The binder covers a patch of strands and loops on a cyclophilin TM1367-like domain-containing protein from Candidatus Verstraetearchaeota. The strands present several aromatic side chains, a cysteine and a glutamate, while the loops add a tyrosine and many prolines.

The target's sequence is: MPSSKESEIPILIEFESAKAEGVLSRILSPRTVESIVGALPFTSRTFLWKEEIYFETPVSAGPEKPRSTVTPGTLAYWPPSRAFCVFFGDSQPYSPVNVVGKLVSPLEAVRRVKRGEWVTVRMKC

The starting binder, a nanobody of 118 residues, is: QVQLQESGGGLVQPGGSLRLSCAASGFTISDYAMSWVRQAPGEGREWVSSIWPGDDTTYYADSVKGRFTIARDNVKNTLYLLMDSLKSDDTAVYYCARLRRPANADSWGQGTQVTVSS

The predicted pose of the binder on its target:
Amino acid sequence: MPSSKESEIPILIEFESAKAEGVLSRILSPRTVESIVGALPFTSRTFLWKEEIYFETPVSAGPEKPRSTVTPGTLAYWPPSRAFCVFFGDSQPYSPVNVVGKLVSPLEAVRRVKRGEWVTVRMKC
Amino acid sequence: QVQLQESGGGLVQPGGSLRLSCAASGFTISDYAMSWVRQAPGEGREWVSSIWPGDDTTYYADSVKGRFTIARDNVKNTLYLLMDSLKSDDTAVYYCARLRRPANADSWGQGTQVTVSS
């Protein structure tokens, strides 16, 4: 089991229609990432908007180095709805997010995801 | 029915000040993340400022930090943007937005024009 002190934590984001690999990075948002790692694994329901996937988490975290600009492949946490966010296109947030990591899988891996799918996030062992 | 109605825009000289208002109906403004977003002619929409539910933590784009203040009046159910030290680069239509997700405003106002010109 990976140590909670490692700077990068590989994860699996498993949707009903697709699997994606990502990495959480403590350098980006250390407190937010620690809270997410401590809550793994968790299951939620997806929302889809344009090129962004969102799902609520059991994590409660405040703002941490919030950013208003993201790149495709960014993994982020949005405190107002306690949401895990997967940005896989050119859309930008209209409210700042805590950046927590990046997708390792190609962006195409998540384009098949449909709204309402169950998703499980877990550590990659 | 959720509605957002912006007002308070106008023509102002560089260095001037304006207060924008966004009257909300159909929901309680303090329950949601709210943002101001602006759009200059020929440009995409640019995030300006946000206020989060709960402790009313506020955030600002670097281009407006120290000059603009976002505020919320829960009695009037109204969001404000207080703009000081206005520059020509601030010329835009300003929109009030309700957010349930960071990249997806589920409600927008009609916008109010701010023009900074000498």
């Amino acid at each position: 089991m990976p140590s909670s002190k490692e700077s990068e934590i590989p994860i699996l984001i498993e949707f009903e229609s697709a699997k994606a690999e990502g990495v959480l990075s403590r350098i980006l948002s250390p407190r937010t990432v620690e809270s997410i790692v401590g809550a793994l694994p968790f299951t939620s329901r997806t929302f889809l908007w344009k090129e962004e996937i969102y799902f609520e988490t059991p994590v409660s975290a405040g703002p941490e180095k919030p950013r208003s600009t993201v790149t495709p492949g960014t993994l982020a946490y949005w405190p107002p709805s306690r949401a895990f966010c997967v940005f896989f296109g050119d859309s930008q947030p209209y409210s700042p997010v805590n950046v927590v990591g990046k997708l390792v899988s190609p962006l195409e891996a998540v384009r098949r995801v449909k709204r309402g799918e169950w998703v499980t996030v877990r550590m990659k062992c | 029915q959720v509605q957002l109605q912006e007002s308070g825009g106008g023509l102002v000289q560089p260095g001037g000040s304006l207060r924008l208002s966004c009257a909300a109906s159909g929901f309680t403004i303090s329950d949601y993340a709210m943002s101001w977003v602006r759009q200059a002619p020929g440009e995409g929409r640019e995030w300006v400022s946000s206020i989060w539910p709960g402790d009313d933590t506020t955030y600002y784009a670097d281009s407006v930090k120290g000059r603009f203040t976002i505020a919320r009046d829960n009695v009037k159910n109204t969001l404000y943007l207080l703009m000081d030290s206005l520059k020509s680069d601030d010329t835009a239509v300003y929109y009030c937005a309700r957010l349930r997700r960071p990249a997806n405003a589920d409600s927008w106002g009609q916008g109010t024009q701010v023009t900074v010109s000498s």

Numbering runs sequentially along each chain and follows no antibody scheme. Every structure and binding outcome here is a computational estimate, and none has been measured. Each mutant is made from, and compared with, the best design so far, called the working design.

Does serine 35 to tyrosine favour binding or disfavour it? It strongly disfavours it, by prediction. In the starting design, Ser35 of the binder's CDR1 loop hydrogen-bonds to the backbone of the target's Tyr94. The mutant cannot be docked reliably. A serine close enough to reach the target's backbone probably leaves no room for a ring.

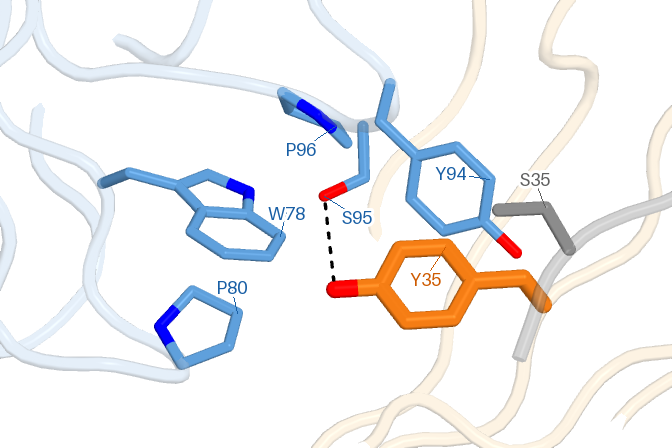
Serine 35 to tyrosine, with the old side chain in gray, the new one in orange, and target residues including Trp78, Tyr94 and Ser95 in blue. In every panel, a dashed line is a polar contact in that particular model; the text counts only contacts that most of the models share.

What happens to binding with tryptophan 52 to phenylalanine plus arginine 100 to isoleucine? It is predicted to improve greatly, and both mutations enter the working design. In CDR2, Trp52 rests against the target's Pro63, Pro79, Pro80 and Pro96 and hydrogen-bonds to its Ser95. Phe52 gives up that bond but keeps the prolines, whose rings suit an aromatic face.

Position 100, in CDR3, only grazes the target's Trp78 and Ser81 with either side chain. Elsewhere, the binder's Arg45 now meets the target's Tyr94, and its Arg101 meets the target's Trp49. Because the mutations come together, neither can take the credit alone.

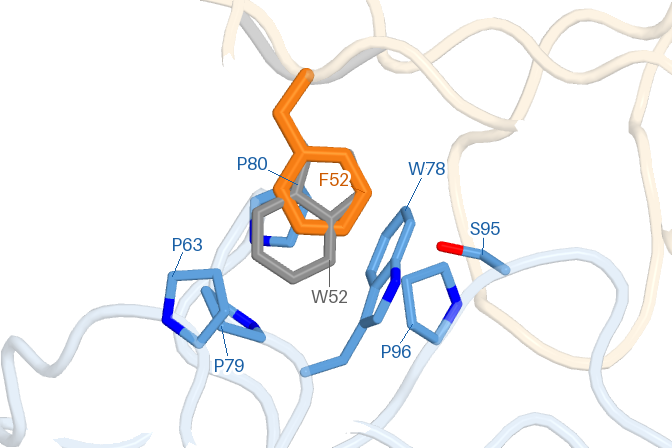
Tryptophan 52 to phenylalanine, beside the target's Pro63, Pro79, Pro80, Ser95 and Pro96.

How is binding affected by tyrosine 59 to asparagine? Very negatively, in the prediction. Tyr59 of CDR2 lies against the target's Pro63, Pro66 and Pro96, and the mutant yields no trustworthy complex. A short polar amide is probably a poor substitute for a broad ring on this nonpolar surface.

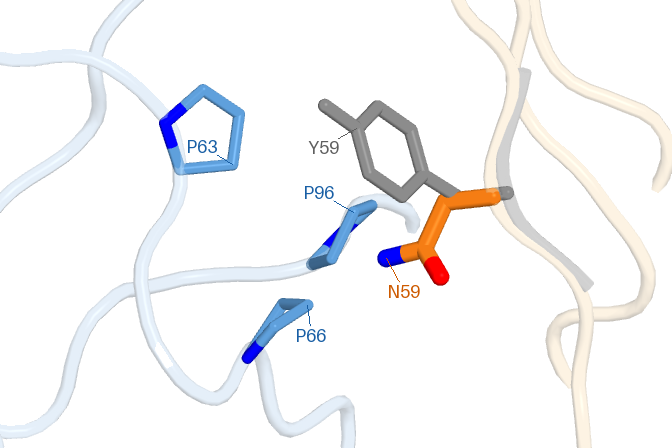
Tyrosine 59 to asparagine, laid onto the working design's pose, with the target's Pro63, Pro66 and Pro96.

Is the phenylalanine 52 to methionine mutant predicted to be the better binder? No, it is predicted to be far worse. The binder's Phe52 sits among the target's prolines, whereas the mutant's placement is uncertain. Methionine is also hydrophobic, which suggests that a flat, rigid shape matters here too.

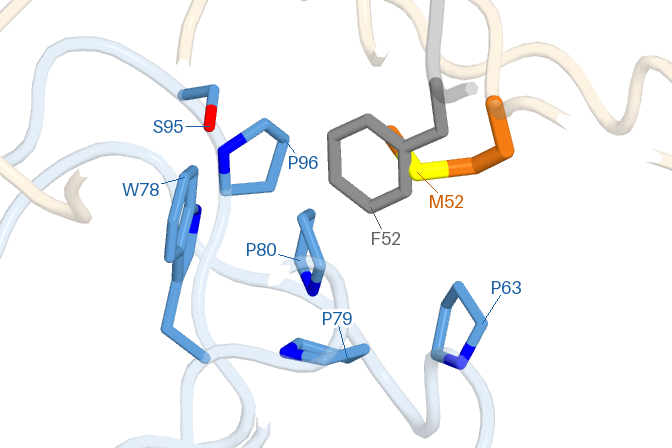
Phenylalanine 52 to methionine, with the target's Pro63, Pro79, Pro80 and Pro96.

Up, down or flat: where does binding go after alanine 33 to aspartate plus arginine 101 to histidine? Predicted binding goes far down. Ala33 of CDR1 touches the target's Trp78 and Pro80, while Arg101 of CDR3 leans on the target's Trp49 and Tyr54 and hydrogen-bonds to the latter. No dependable arrangement emerges for the mutant. A charge against nonpolar rings may be costly, but either mutation could be responsible.

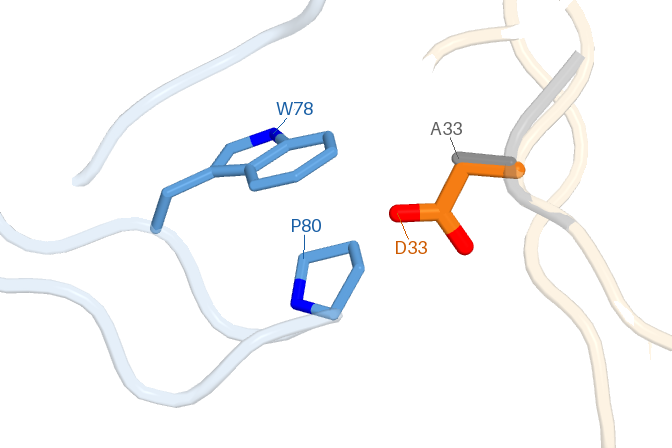
Alanine 33 to aspartate, laid onto the working design's pose, with the target's Trp78 and Pro80.

Does serine 35 to methionine favour binding or disfavour it? It is predicted to disfavour it heavily. The binder loses the hydroxyl that bonds to the backbone of the target's Tyr94, and it finds no convincing fit. Even a flexible side chain seems too long for this spot.

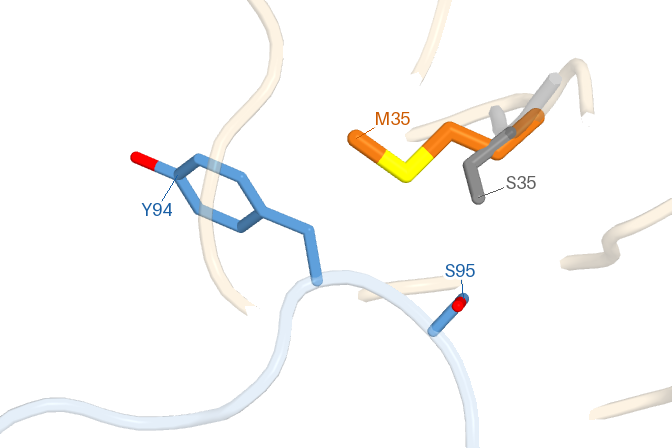
Serine 35 to methionine, next to the target's Tyr94 and Ser95.

What happens if we go with leucine 99 to methionine and isoleucine 100 to tyrosine? Computed binding gets much weaker. Leu99 of CDR3 nestles against the target's Trp78, Tyr94 and Ser95, while its neighbour Ile100 hardly reaches the target. Disturbing the leucine's fit is a plausible cause, but the mutant's contacts are uncertain and the two effects cannot be separated.

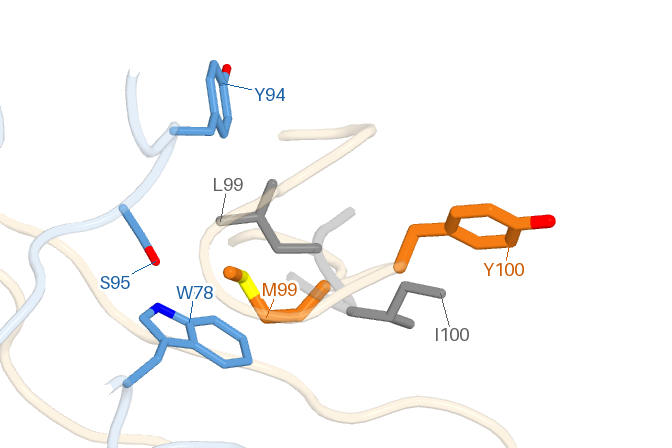
Leucine 99 to methionine and isoleucine 100 to tyrosine, with the target's Trp78, Tyr94 and Ser95.

How is binding affected by asparagine 104 to isoleucine? Negatively, as modelled. Asn104 of CDR3 touches the target's Trp49, and isoleucine reaches the target's Tyr54 as well. However, the binder's Arg45, Arg101 and Ala103 lose contact with the target's Tyr94, Trp49 and Glu52, respectively. The local gain apparently fails to repay those losses.

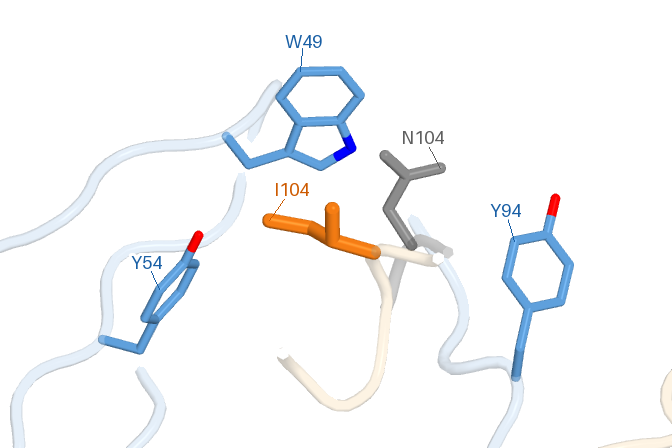
Asparagine 104 to isoleucine, with the target's Trp49, Tyr54 and Tyr94.

Is the asparagine 104 to leucine mutant predicted to bind better? No, it is predicted to bind worse. Leucine stays against the target's Trp49, the binder's Arg101 picks up the target's Phe47, and its Pro102 gains a backbone hydrogen bond with the target's Ser95. Yet Arg101 again leaves Trp49, and the binder's Ala103 leaves the target's Glu52. A branched hydrophobic residue here may unsettle the neighbouring loop residues.

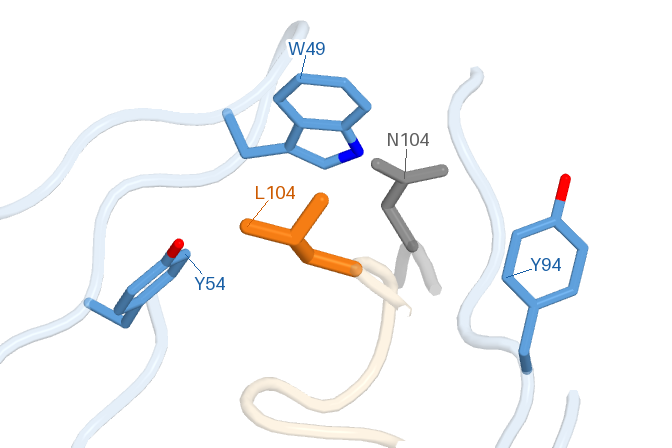
Asparagine 104 to leucine, with the target's Trp49, Tyr54 and Tyr94.

Is binding up, down or flat after arginine 101 to serine? It is far up in the prediction, and the mutation joins the working design. The binder's Arg101 lies against the target's Trp49 and Tyr54, bonding to Tyr54. Ser101 still touches that tyrosine but hydrogen-bonds to the target's Glu52.

Next door, the binder's Pro102 gains the target's Phe87 and Pro93, and the backbone of its Ala103 bonds to the target's Trp49, although its Arg45 leaves the target's Tyr94. The smaller side chain seems to let CDR3 settle more closely onto the target.

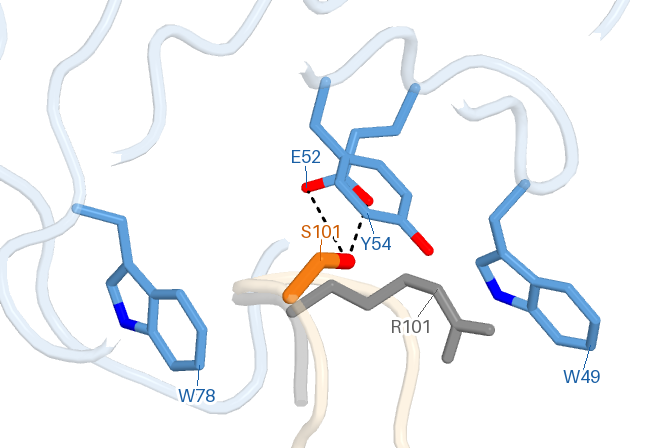
Arginine 101 to serine, among the target's Trp49, Glu52, Tyr54 and Trp78.

Does alanine 33 to arginine, together with asparagine 104 to serine, favour binding or disfavour it? The pair sharply disfavours predicted binding. The binder's Ala33 abuts the target's Trp78 and Pro80, and its Asn104 now bonds to the target's Tyr54 besides touching Trp49. The mutant has no reliable docking. Arginine may crowd the first site, or serine may fall short at the second.

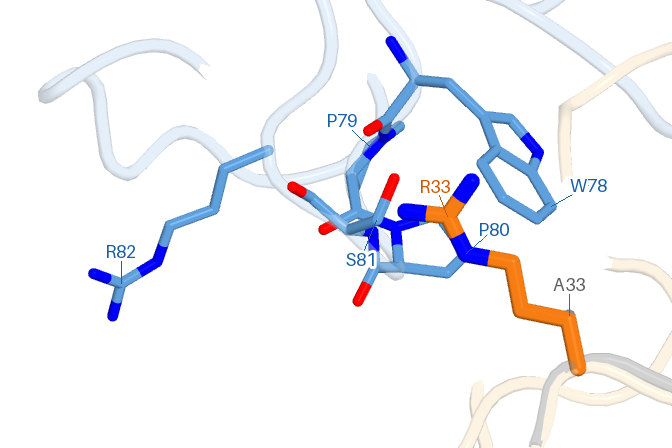
Alanine 33 to arginine, laid onto the working design's pose, near the target's Trp78, Pro80 and Arg82.

What happens to binding with proline 102 to valine? It is expected to get much weaker. Pro102 of CDR3 sits among the target's Trp78, Cys85, Phe87, Pro93 and Val97, and its backbone bonds to that of the target's Tyr94. Valine keeps all this and adds the target's Ser95. But the binder's Ala103 loses its hydrogen bond and packing with the target's Glu52, and its Tyr59 leaves the target's Pro66. Proline's rigid ring probably holds the loop in a useful shape.

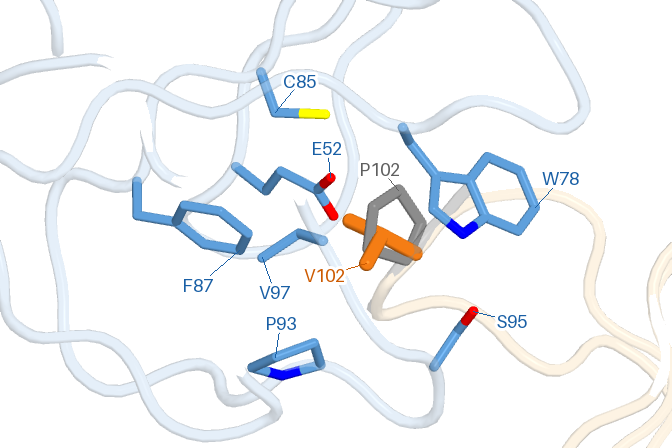
Proline 102 to valine, with the target's Glu52, Trp78, Cys85, Phe87, Pro93 and Val97.

How does phenylalanine 52 to valine affect binding? The predicted effect is strongly negative. Of the target prolines that the binder's Phe52 covers, valine reaches only Pro80, and the binder's Pro53 loses touch with that same residue. Valine appears too short to span the cluster.

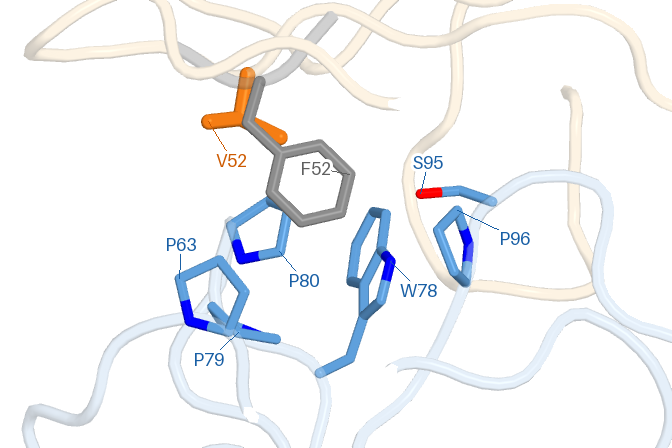
Phenylalanine 52 to valine, with the target's Pro63, Pro79, Pro80 and Pro96.

Is the serine 35 to threonine mutant predicted to be the better binder? No, it is predicted to be worse. Both side chains hydrogen-bond to the backbone of the target's Tyr94, so the contacts do not explain the drop. Tight space would fit the pattern, since an added methyl costs less than methionine or tyrosine does.

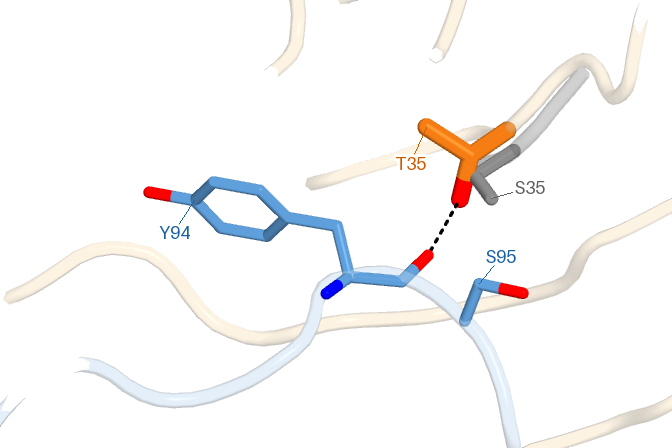
Serine 35 to threonine, beside the target's Tyr94 and Ser95.

Up, down or flat: how does binding move after proline 102 to valine plus alanine 103 to arginine? Far down, by prediction. The binder's Pro102 normally fills the hollow around the target's Trp78 and Phe87, while the backbone of its Ala103 bonds to the target's Trp49 and Glu52. This mutant cannot be placed with confidence. Valine alone is already very costly, so arginine's share is unknown.

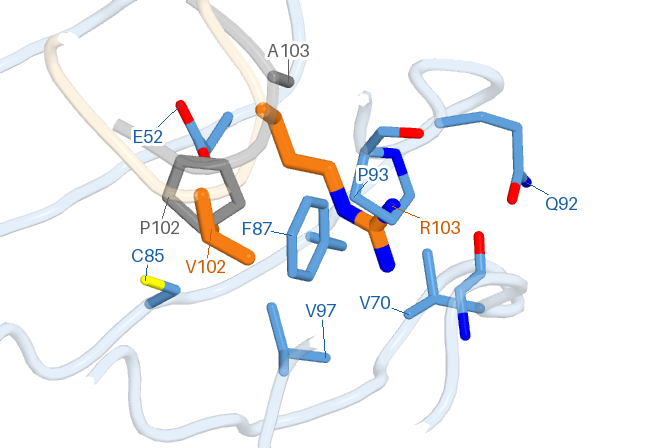
Proline 102 to valine and alanine 103 to arginine, with the target's Glu52, Cys85, Phe87 and Pro93.

Does asparagine 104 to tyrosine favour binding or disfavour it? Neither, it seems: predicted binding is about the same, and the working design keeps Asn104. Tyrosine stays against the target's Trp49 but lacks asparagine's hydrogen bond to the target's Tyr54. That bond may matter little, or contact between aromatic rings may make up for it.

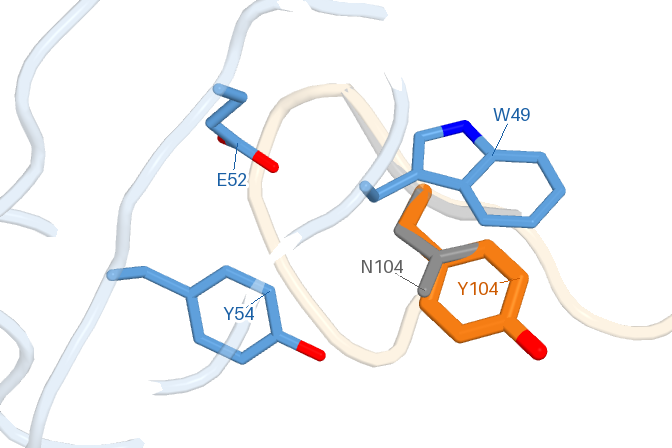
Asparagine 104 to tyrosine, with the target's Trp49, Glu52 and Tyr54.

The best design overall carries tryptophan 52 to phenylalanine, arginine 100 to isoleucine and arginine 101 to serine. Its interface is modelled with confidence, and it is predicted to bind far better than the start.

Its sequence is: QVQLQESGGGLVQPGGSLRLSCAASGFTISDYAMSWVRQAPGEGREWVSSIFPGDDTTYYADSVKGRFTIARDNVKNTLYLLMDSLKSDDTAVYYCARLISPANADSWGQGTQVTVSS

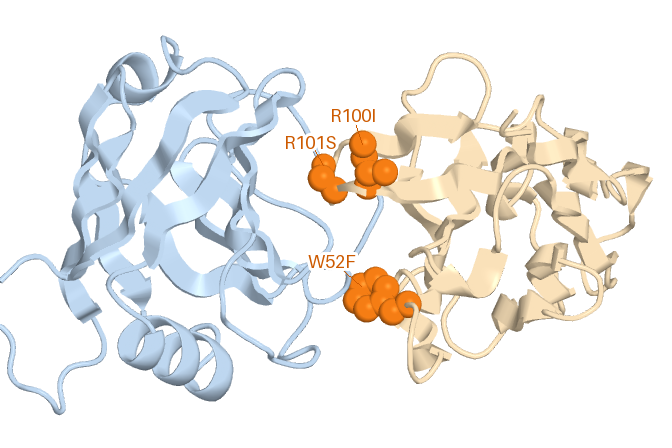
The whole final complex, with the target in pale blue, the binder in pale orange and the side chains that differ from the start as orange spheres.

For this target, the predictions favour aromatic rings over the proline-rich loops, supplied by the binder's Phe52 and Tyr59 and accompanied by its framework Trp47. Around the target's Tyr94, they favour a small hydrogen-bonding serine at binder position 35. The binder's Val37, Leu99 and Trp108 also surround that tyrosine, though none of these is varied alone. In CDR3, they favour a small polar Ser101 facing the target's Glu52 and a rigid Pro102 in the hydrophobic hollow, with the backbone of the binder's Ala103 free to make hydrogen bonds.

On the binder, the predictions argue against enlarging position 35, removing the rings at 52 and 59, or giving up the proline at 102. At 104, asparagine and tyrosine fare alike, while isoleucine and leucine do worse than asparagine. Keeping a small, uncharged alanine at 33 also looks prudent, although that evidence comes only from double mutants.